A tryptophan on a loop was the most distinctive residue of this binding site, with a mix of hydrophobic and charged side chains on the strands nearby. It belonged to our target, a DUF3168 domain-containing protein from Cohaesibacter.

The target sequence was: MTSLSSGALEQAILSSFKSDSALITLLGGVRLYDEPKRNAQFPYLTLTTSYSRDWSTGTETGEEHRIIITIWTAADDRSRQQDILARLRALLDAFEPDMTDHALINLLIERIELRPDRKNHLLQGIMQLRAVTERISN

The starting design, a 66-residue minibinder, was: DRPATPDDLEYALRMPELQPDLLREYIEKLRRARTIDEAIAVLEEIERDHPQFKRYVRHAVKRLRQ

Computed backbone of the complex, before any changes:
Amino acid sequence: MTSLSSGALEQAILSSFKSDSALITLLGGVRLYDEPKRNAQFPYLTLTTSYSRDWSTGTETGEEHRIIITIWTAADDRSRQQDILARLRALLDAFEPDMTDHALINLLIERIELRPDRKNHLLQGIMQLRAVTERISN
Amino acid sequence: DRPATPDDLEYALRMPELQPDLLREYIEKLRRARTIDEAIAVLEEIERDHPQFKRYVRHAVKRLRQ
Repeated sequence: MTSLSSGALEQAILSSFKSDSALITLLGGVRLYDEPKRNAQFPYLTLTTSYSRDWSTGTETGEEHRIIITIWTAADDRSRQQDILARLRALLDAFEPDMTDHALINLLIERIELRPDRKNHLLQGIMQLRAVTERISN
Repeated sequence: DRPATPDDLEYALRMPELQPDLLREYIEKLRRARTIDEAIAVLEEIERDHPQFKRYVRHAVKRLRQ
């Protein structure tokens, strides 16, 4: 997959999150990763692109991405989950990336789910995004 | 105001057509647009009624105005 915008978009989102002092305080540090961390200190956030597809017109080259953000907390820390999710919603609503070869055409929060994992005594806050990008020509 | 070309309408429709149940009325209006001002008016209705599409509307209006 050459020229896909998913990497640029992921880095732009992560950069926005890392630069927000309110989010970093809620996380207790810069705990943003691209996969779940064994023995990681809660809370932490993971961000992955679950798939991408072509979304071009006759004149513009574009892509559609599904992005999954997961907030990992202890099972009894529902209020922390809600605070972090609210902050993420605000950051994503204001999000205006500066990607060199791509423009963000739209970003939707499609779904938010709190998923308990009783076996592992943790809570997952899952935010599913749909993003559409367009390549900046020439 | 200039005539809307097939390329203009393809661009304006590509995002609404991902949400046909939500945006059906707007899709029908866009397909009938004959000029850029008519298409832009529909896009502005989308933004007012469904503000989650604000970025799309901004990009589409900019593209249509060239």

Every structure and effect on binding here came from computation, with nothing measured. Each variant was made from the best design so far, the baseline, and compared with it.

## Variant 1: E10M

In binder helix 1, E10 rested against target T57 and hydrogen-bonded to the backbone of G58. E10M reduced predicted binding. Methionine still met T57 but could not supply the hydrogen bond, which probably accounted for the loss.

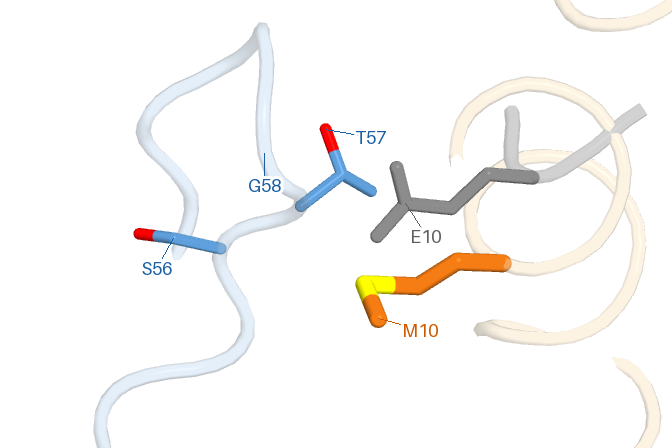
E10M beside target S56, T57 and G58, with the old side chain gray, the new one orange and target residues blue. Dashes in these pictures mark polar contacts in a single prediction; the description keeps to bonds found in a majority of the models.

## Variant 2: D7A/Q19E

Binder D7 lay against target T59, while Q19, in a loop, grazed target L108 and R130. The pair was predicted to be neutral and was not kept. A7 nearly lost touch with T59. E19 formed a salt bridge with R130, perhaps offset by repulsion from target E110.

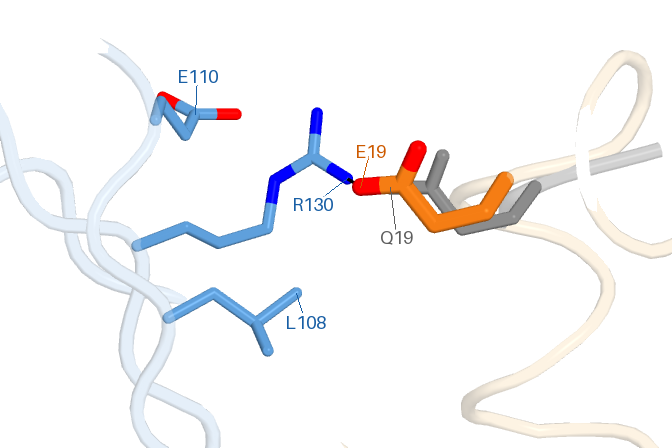
Q19E with target L108, E110 and R130.

## Variant 3: R14E

R14, in binder helix 1, lay against target W55 and T57 and paired with E134. Reversing its charge was predicted to impair binding severely. The binder could not be placed reliably, plausibly because an acid now faced E134.

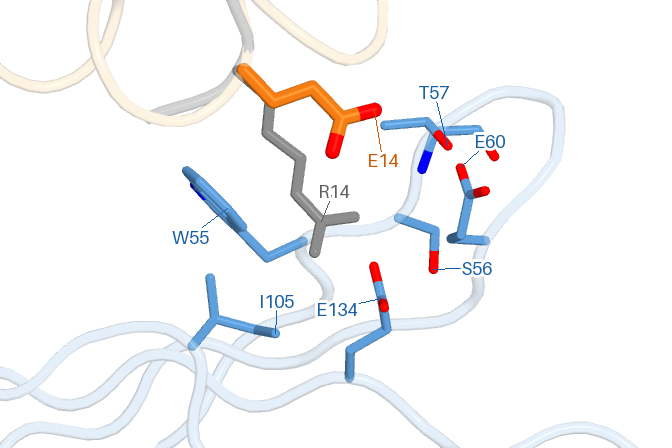
R14E laid onto the earlier pose, near target W55, T57 and E134.

## Variant 4: Y56M

In binder helix 4, Y56 touched target N106 and shared a backbone-to-backbone hydrogen bond with I105. Y56M greatly improved predicted binding and became the baseline. Methionine made the same contacts, so these did not explain the gain. Binder R14 and L18 newly reached target I105 and E64, respectively, suggesting that the interface had settled differently.

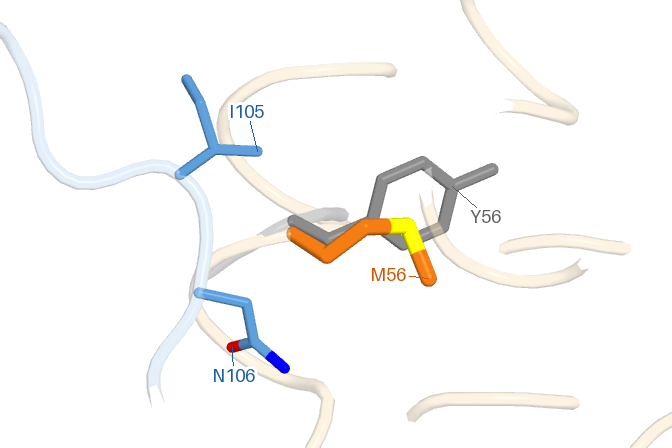
Y56M beside target I105 and N106.

## Variant 5: K54S/R55N

Binder K54 formed a salt bridge with target D93, and its neighbour R55 hydrogen-bonded to the target backbone at L92, D93 and F95. Predicted binding was essentially unchanged, and the baseline stood. S54 had no stable partner, and N55 only brushed the target. Added contacts from binder M56 to target I105 and N106 may have compensated.

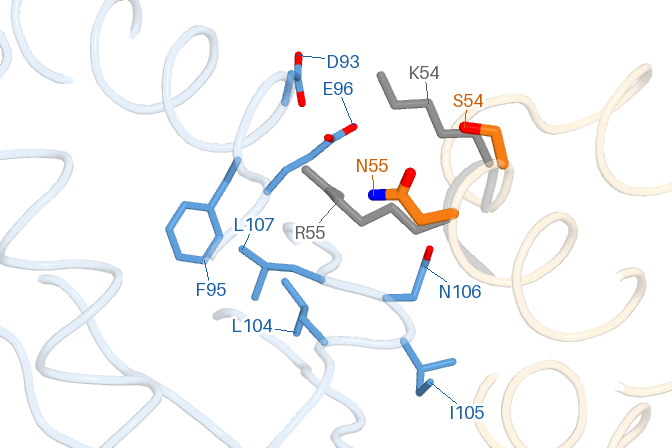
K54S/R55N near target D93, F95, I105 and N106.

## Variant 6: Q19Y/Q52E

Both binder glutamines touched target L108, with Q19 also hydrogen-bonding to E110 and the backbone of Q52 to N106. This variant outperformed the baseline in silico, and both mutations were carried forward. Y19 kept its partners and added packing and a hydrogen bond with target R130, while E52 retained only L108. Tyrosine's ring and hydroxyl offered a plausible reason, though neither mutation was tested alone.

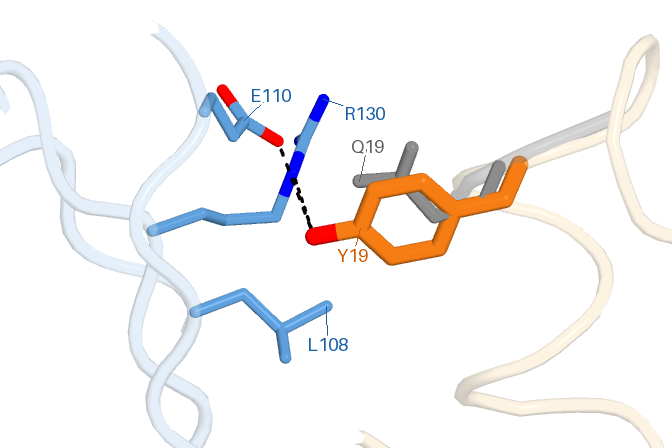
Q19Y among target L108, E110 and R130.

## Variant 7: L18V

L18, in binder helix 1, nestled against target W55, E64 and R130. L18V was expected to reduce affinity sharply. The shorter valine no longer reached E64, and packing was also lost between binder R14 and target I105, and between binder Y19 and R130. The whole patch may have loosened.

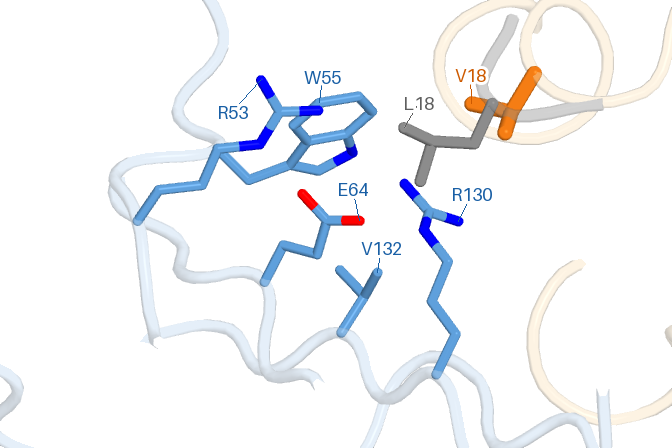
L18V facing target W55, E64 and R130.

## Variant 8: R14K/E52M

Binder R14 engaged target W55, T57, I105 and E134, while binder E52 touched L108. Together the mutations were predicted to be deleterious. M52 still met L108, and K14 preserved the salt bridge but lost I105. Binder R55 also gave up hydrogen bonds to target L92 and D93. Arginine's broader tip may have fitted better, but either mutation could have been responsible.

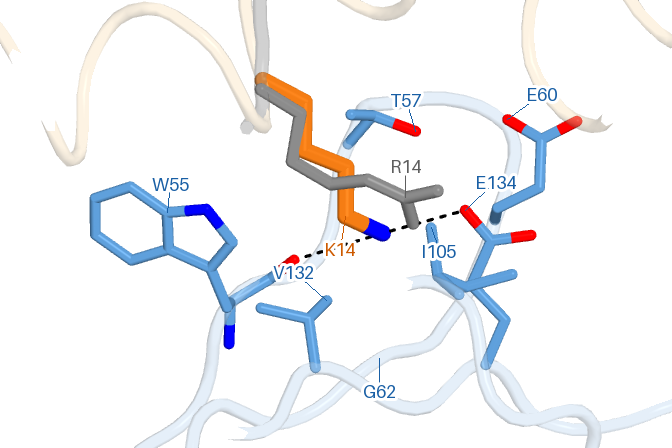
R14K with target W55, T57, I105 and E134.

## Variant 9: R55V/H59F

These helix 4 residues both hydrogen-bonded to the target backbone, R55 at L92, D93 and F95, and H59 at L104. The variant underperformed in silico. V55 only skimmed the surface, and F59 leaned on target A103 and I105. Lost hydrogen bonds probably contributed, although variant 5 had tolerated the removal of R55.

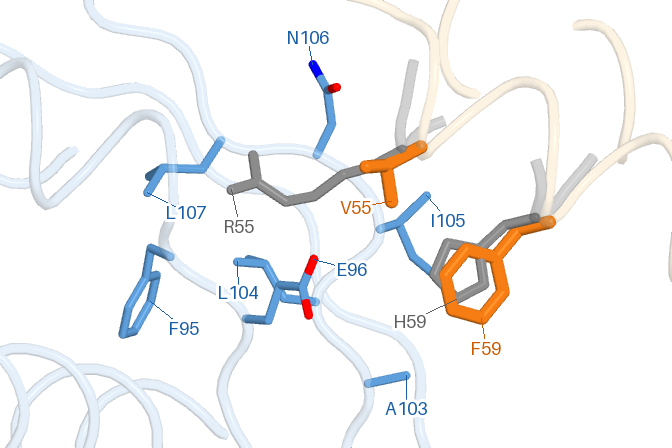
R55V/H59F near target F95, A103, L104 and I105.

## Variant 10: M15E/L18V

In binder helix 1, M15 touched target N106 and V132, and L18 touched W55, E64 and R130. The combination was expected to enhance affinity and became the new baseline. E15 stayed against V132, hydrogen-bonded to W55 and N106, and formed a salt bridge with R130, while V18 again lost E64. Since L18V alone had fared so poorly, the gain pointed to glutamate, which apparently satisfied polar groups that methionine could not.

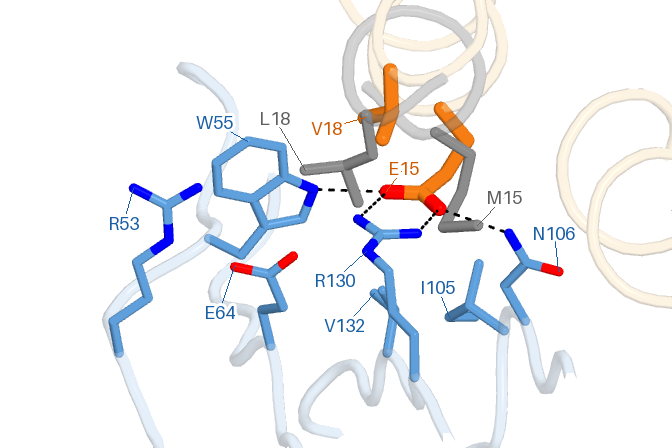
M15E/L18V with target W55, E64, N106, R130 and V132.

## Variant 11: V18E/Y19R

Binder V18 sat against target W55 and R130, while Y19 touched target L108 and hydrogen-bonded to R130. Replacing both left predicted binding about the same, so neither mutation was kept. E18 still touched W55, but R19 found no lasting partner. With binder E15 holding this patch, its neighbours may have mattered less.

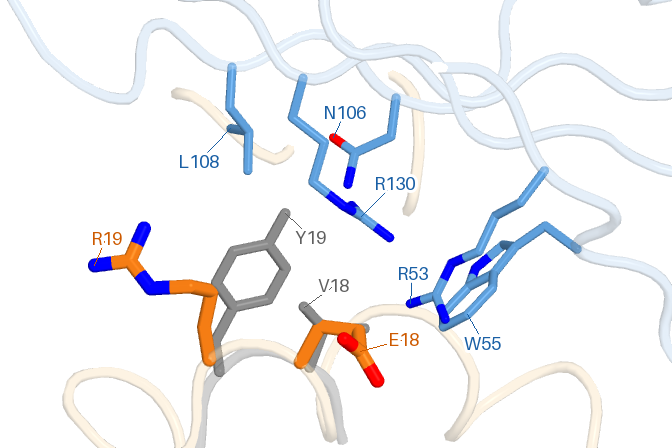
V18E/Y19R near target W55, L108 and R130.

## Variant 12: F53I

From a binder loop, F53 pressed against target L108. F53I was predicted to impair binding. Isoleucine kept that contact, but binder K54 lost its hydrogen bond to the backbone of target D93. The aromatic ring may have helped position the start of helix 4.

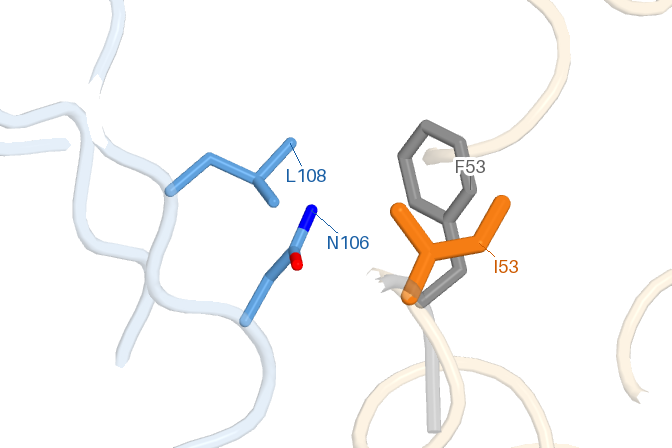
F53I beside target N106 and L108.

## Variant 13: D7E/E15M

Binder D7 touched target T59, and E15 made polar contacts with target W55, N106 and R130. Predicted binding was greatly reduced. E7 still met T59, whereas M15 merely rested on target N106 and V132. This restored the M15 and V18 pairing of variant 7, so the lost polar network was the likelier cause.

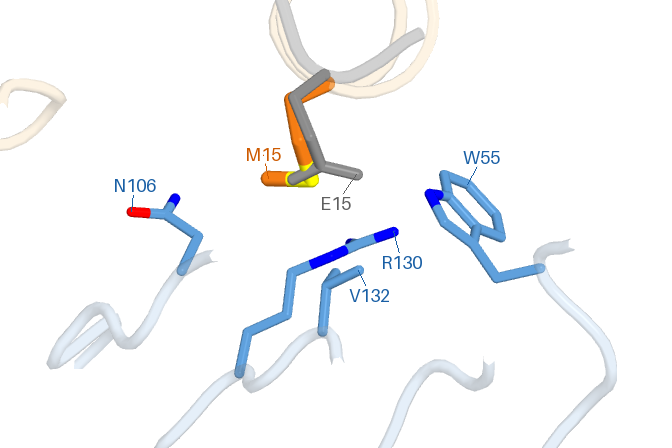
E15M among target W55, N106, R130 and V132.

## Variant 14: Y11R/H59Y

Binder Y11 lay against target E60 and hydrogen-bonded to E134, while binder H59 engaged L104 and I105. The pair was predicted to be strongly deleterious, and no dependable arrangement of the complex emerged. Nearby acids might have seemed inviting for arginine, but losing the ring at 11 or enlarging the one at 59 could have spoiled the fit.

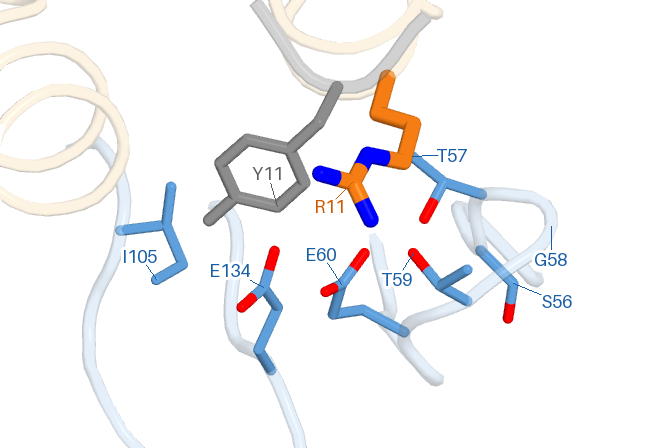
Y11R laid onto the earlier pose, near target E60 and E134.

## Variant 15: R55I/R63L

Besides gripping the target backbone, binder R55 now paired with target E96. Binder R63 paired with target E60 and hydrogen-bonded to T59. This variant underperformed badly in silico, leaving the binder's position uncertain. Hydrophobic replacements could make neither salt bridge, and losing polar links at two points along helix 4 was perhaps too much.

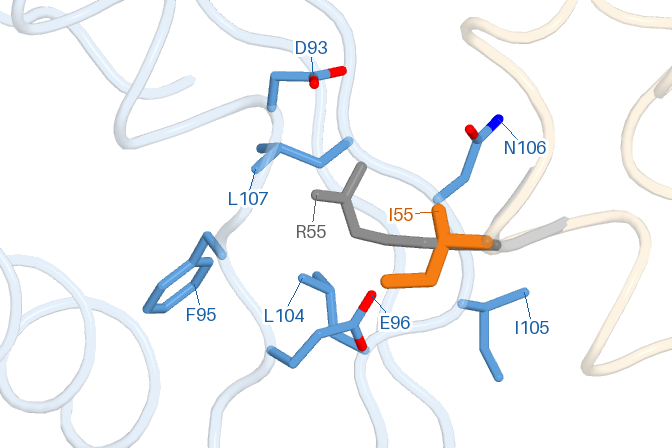
R55I laid onto the earlier pose, near target D93, F95 and E96.

## Variant 16: E15P

Binder E15 contacted target W55, N106, R130 and V132. Proline here was expected to reduce affinity drastically, and the model settled on no clear binding mode. The mutation removed the carboxylate and, because proline lacks a backbone amide hydrogen, probably disturbed helix 1 too.

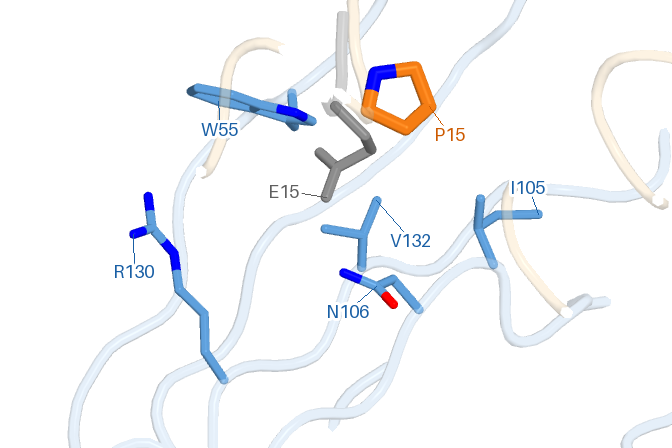
E15P with target W55, N106, R130 and V132.

## Variant 17: E15D/Y19V

Binder E15 and Y19 shared target R130 as a partner, and Y19 also touched L108. Shortening both was predicted to impair binding severely, with no trustworthy placement. Because variant 11 had tolerated losing Y19, aspartate's shorter reach was a reasonable suspect, though valine could also have contributed.

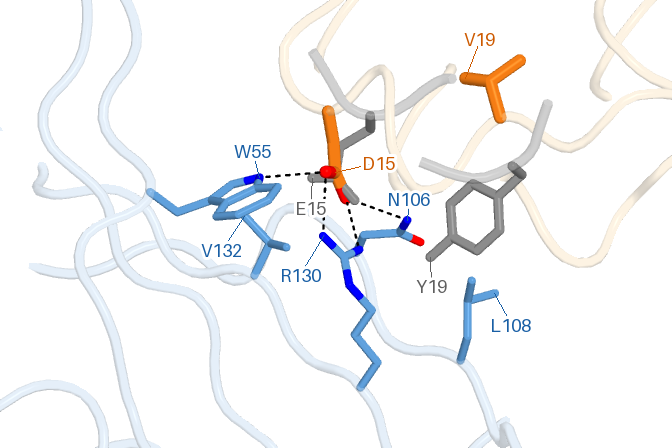
E15D/Y19V near target W55, N106, L108 and R130.

## Variant 18: K54H

Binder K54 held target D93 through a salt bridge and a hydrogen bond to its backbone. K54H was predicted to be neutral and was not adopted. Histidine kept only the hydrogen bond, suggesting that the salt bridge added little.

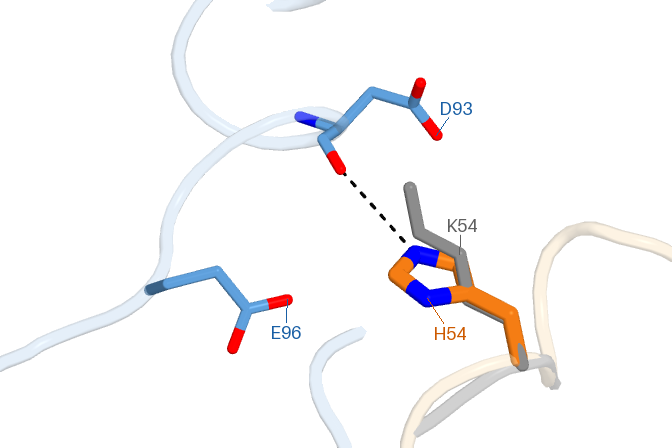
K54H beside target D93 and E96.

## The resulting design

The best design came from variant 10 and carried M15E/L18V/Q19Y/Q52E/Y56M. It far outperformed the starting design in silico, with a confidently predicted interface.

Its sequence was: DRPATPDDLEYALREPEVYPDLLREYIEKLRRARTIDEAIAVLEEIERDHPEFKRMVRHAVKRLRQ

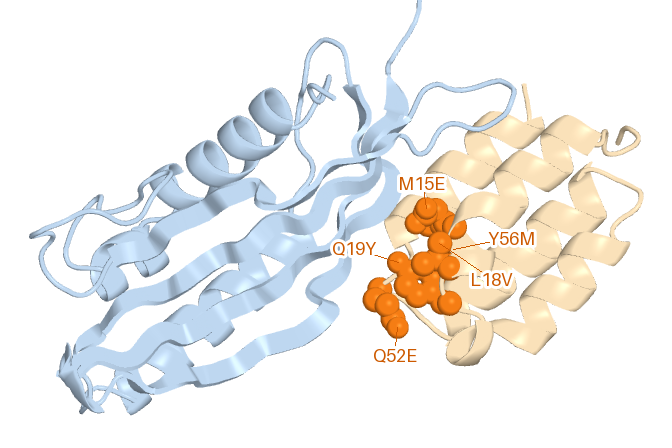
The final complex, with the target pale blue, the binder pale orange and side chains that differ from the start as orange spheres.

So what did this target want from a binder? On helix 1, the predictions favored arginine at 14, spanning target W55 and E134, and glutamate at 15, linking W55, N106 and R130. They also favored phenylalanine at 53 against target L108, and methionine over tyrosine at 56, where the binder's backbone met target I105. With less certainty, since the mutations came in pairs, they supported tyrosine at 11 and hydrogen-bonding side chains along helix 4, namely R55, H59 and R63.

Binder position 54 appeared tolerant, as did 18 and 19 in one variant that retained E15. The predictions argued against an acid at 14, proline or probably aspartate at 15, valine at 18 without E15, and giving up the hydrogen bond from binder E10. Overall, they favored side chains with the reach and shape to meet specific partners, beyond simply carrying a complementary charge.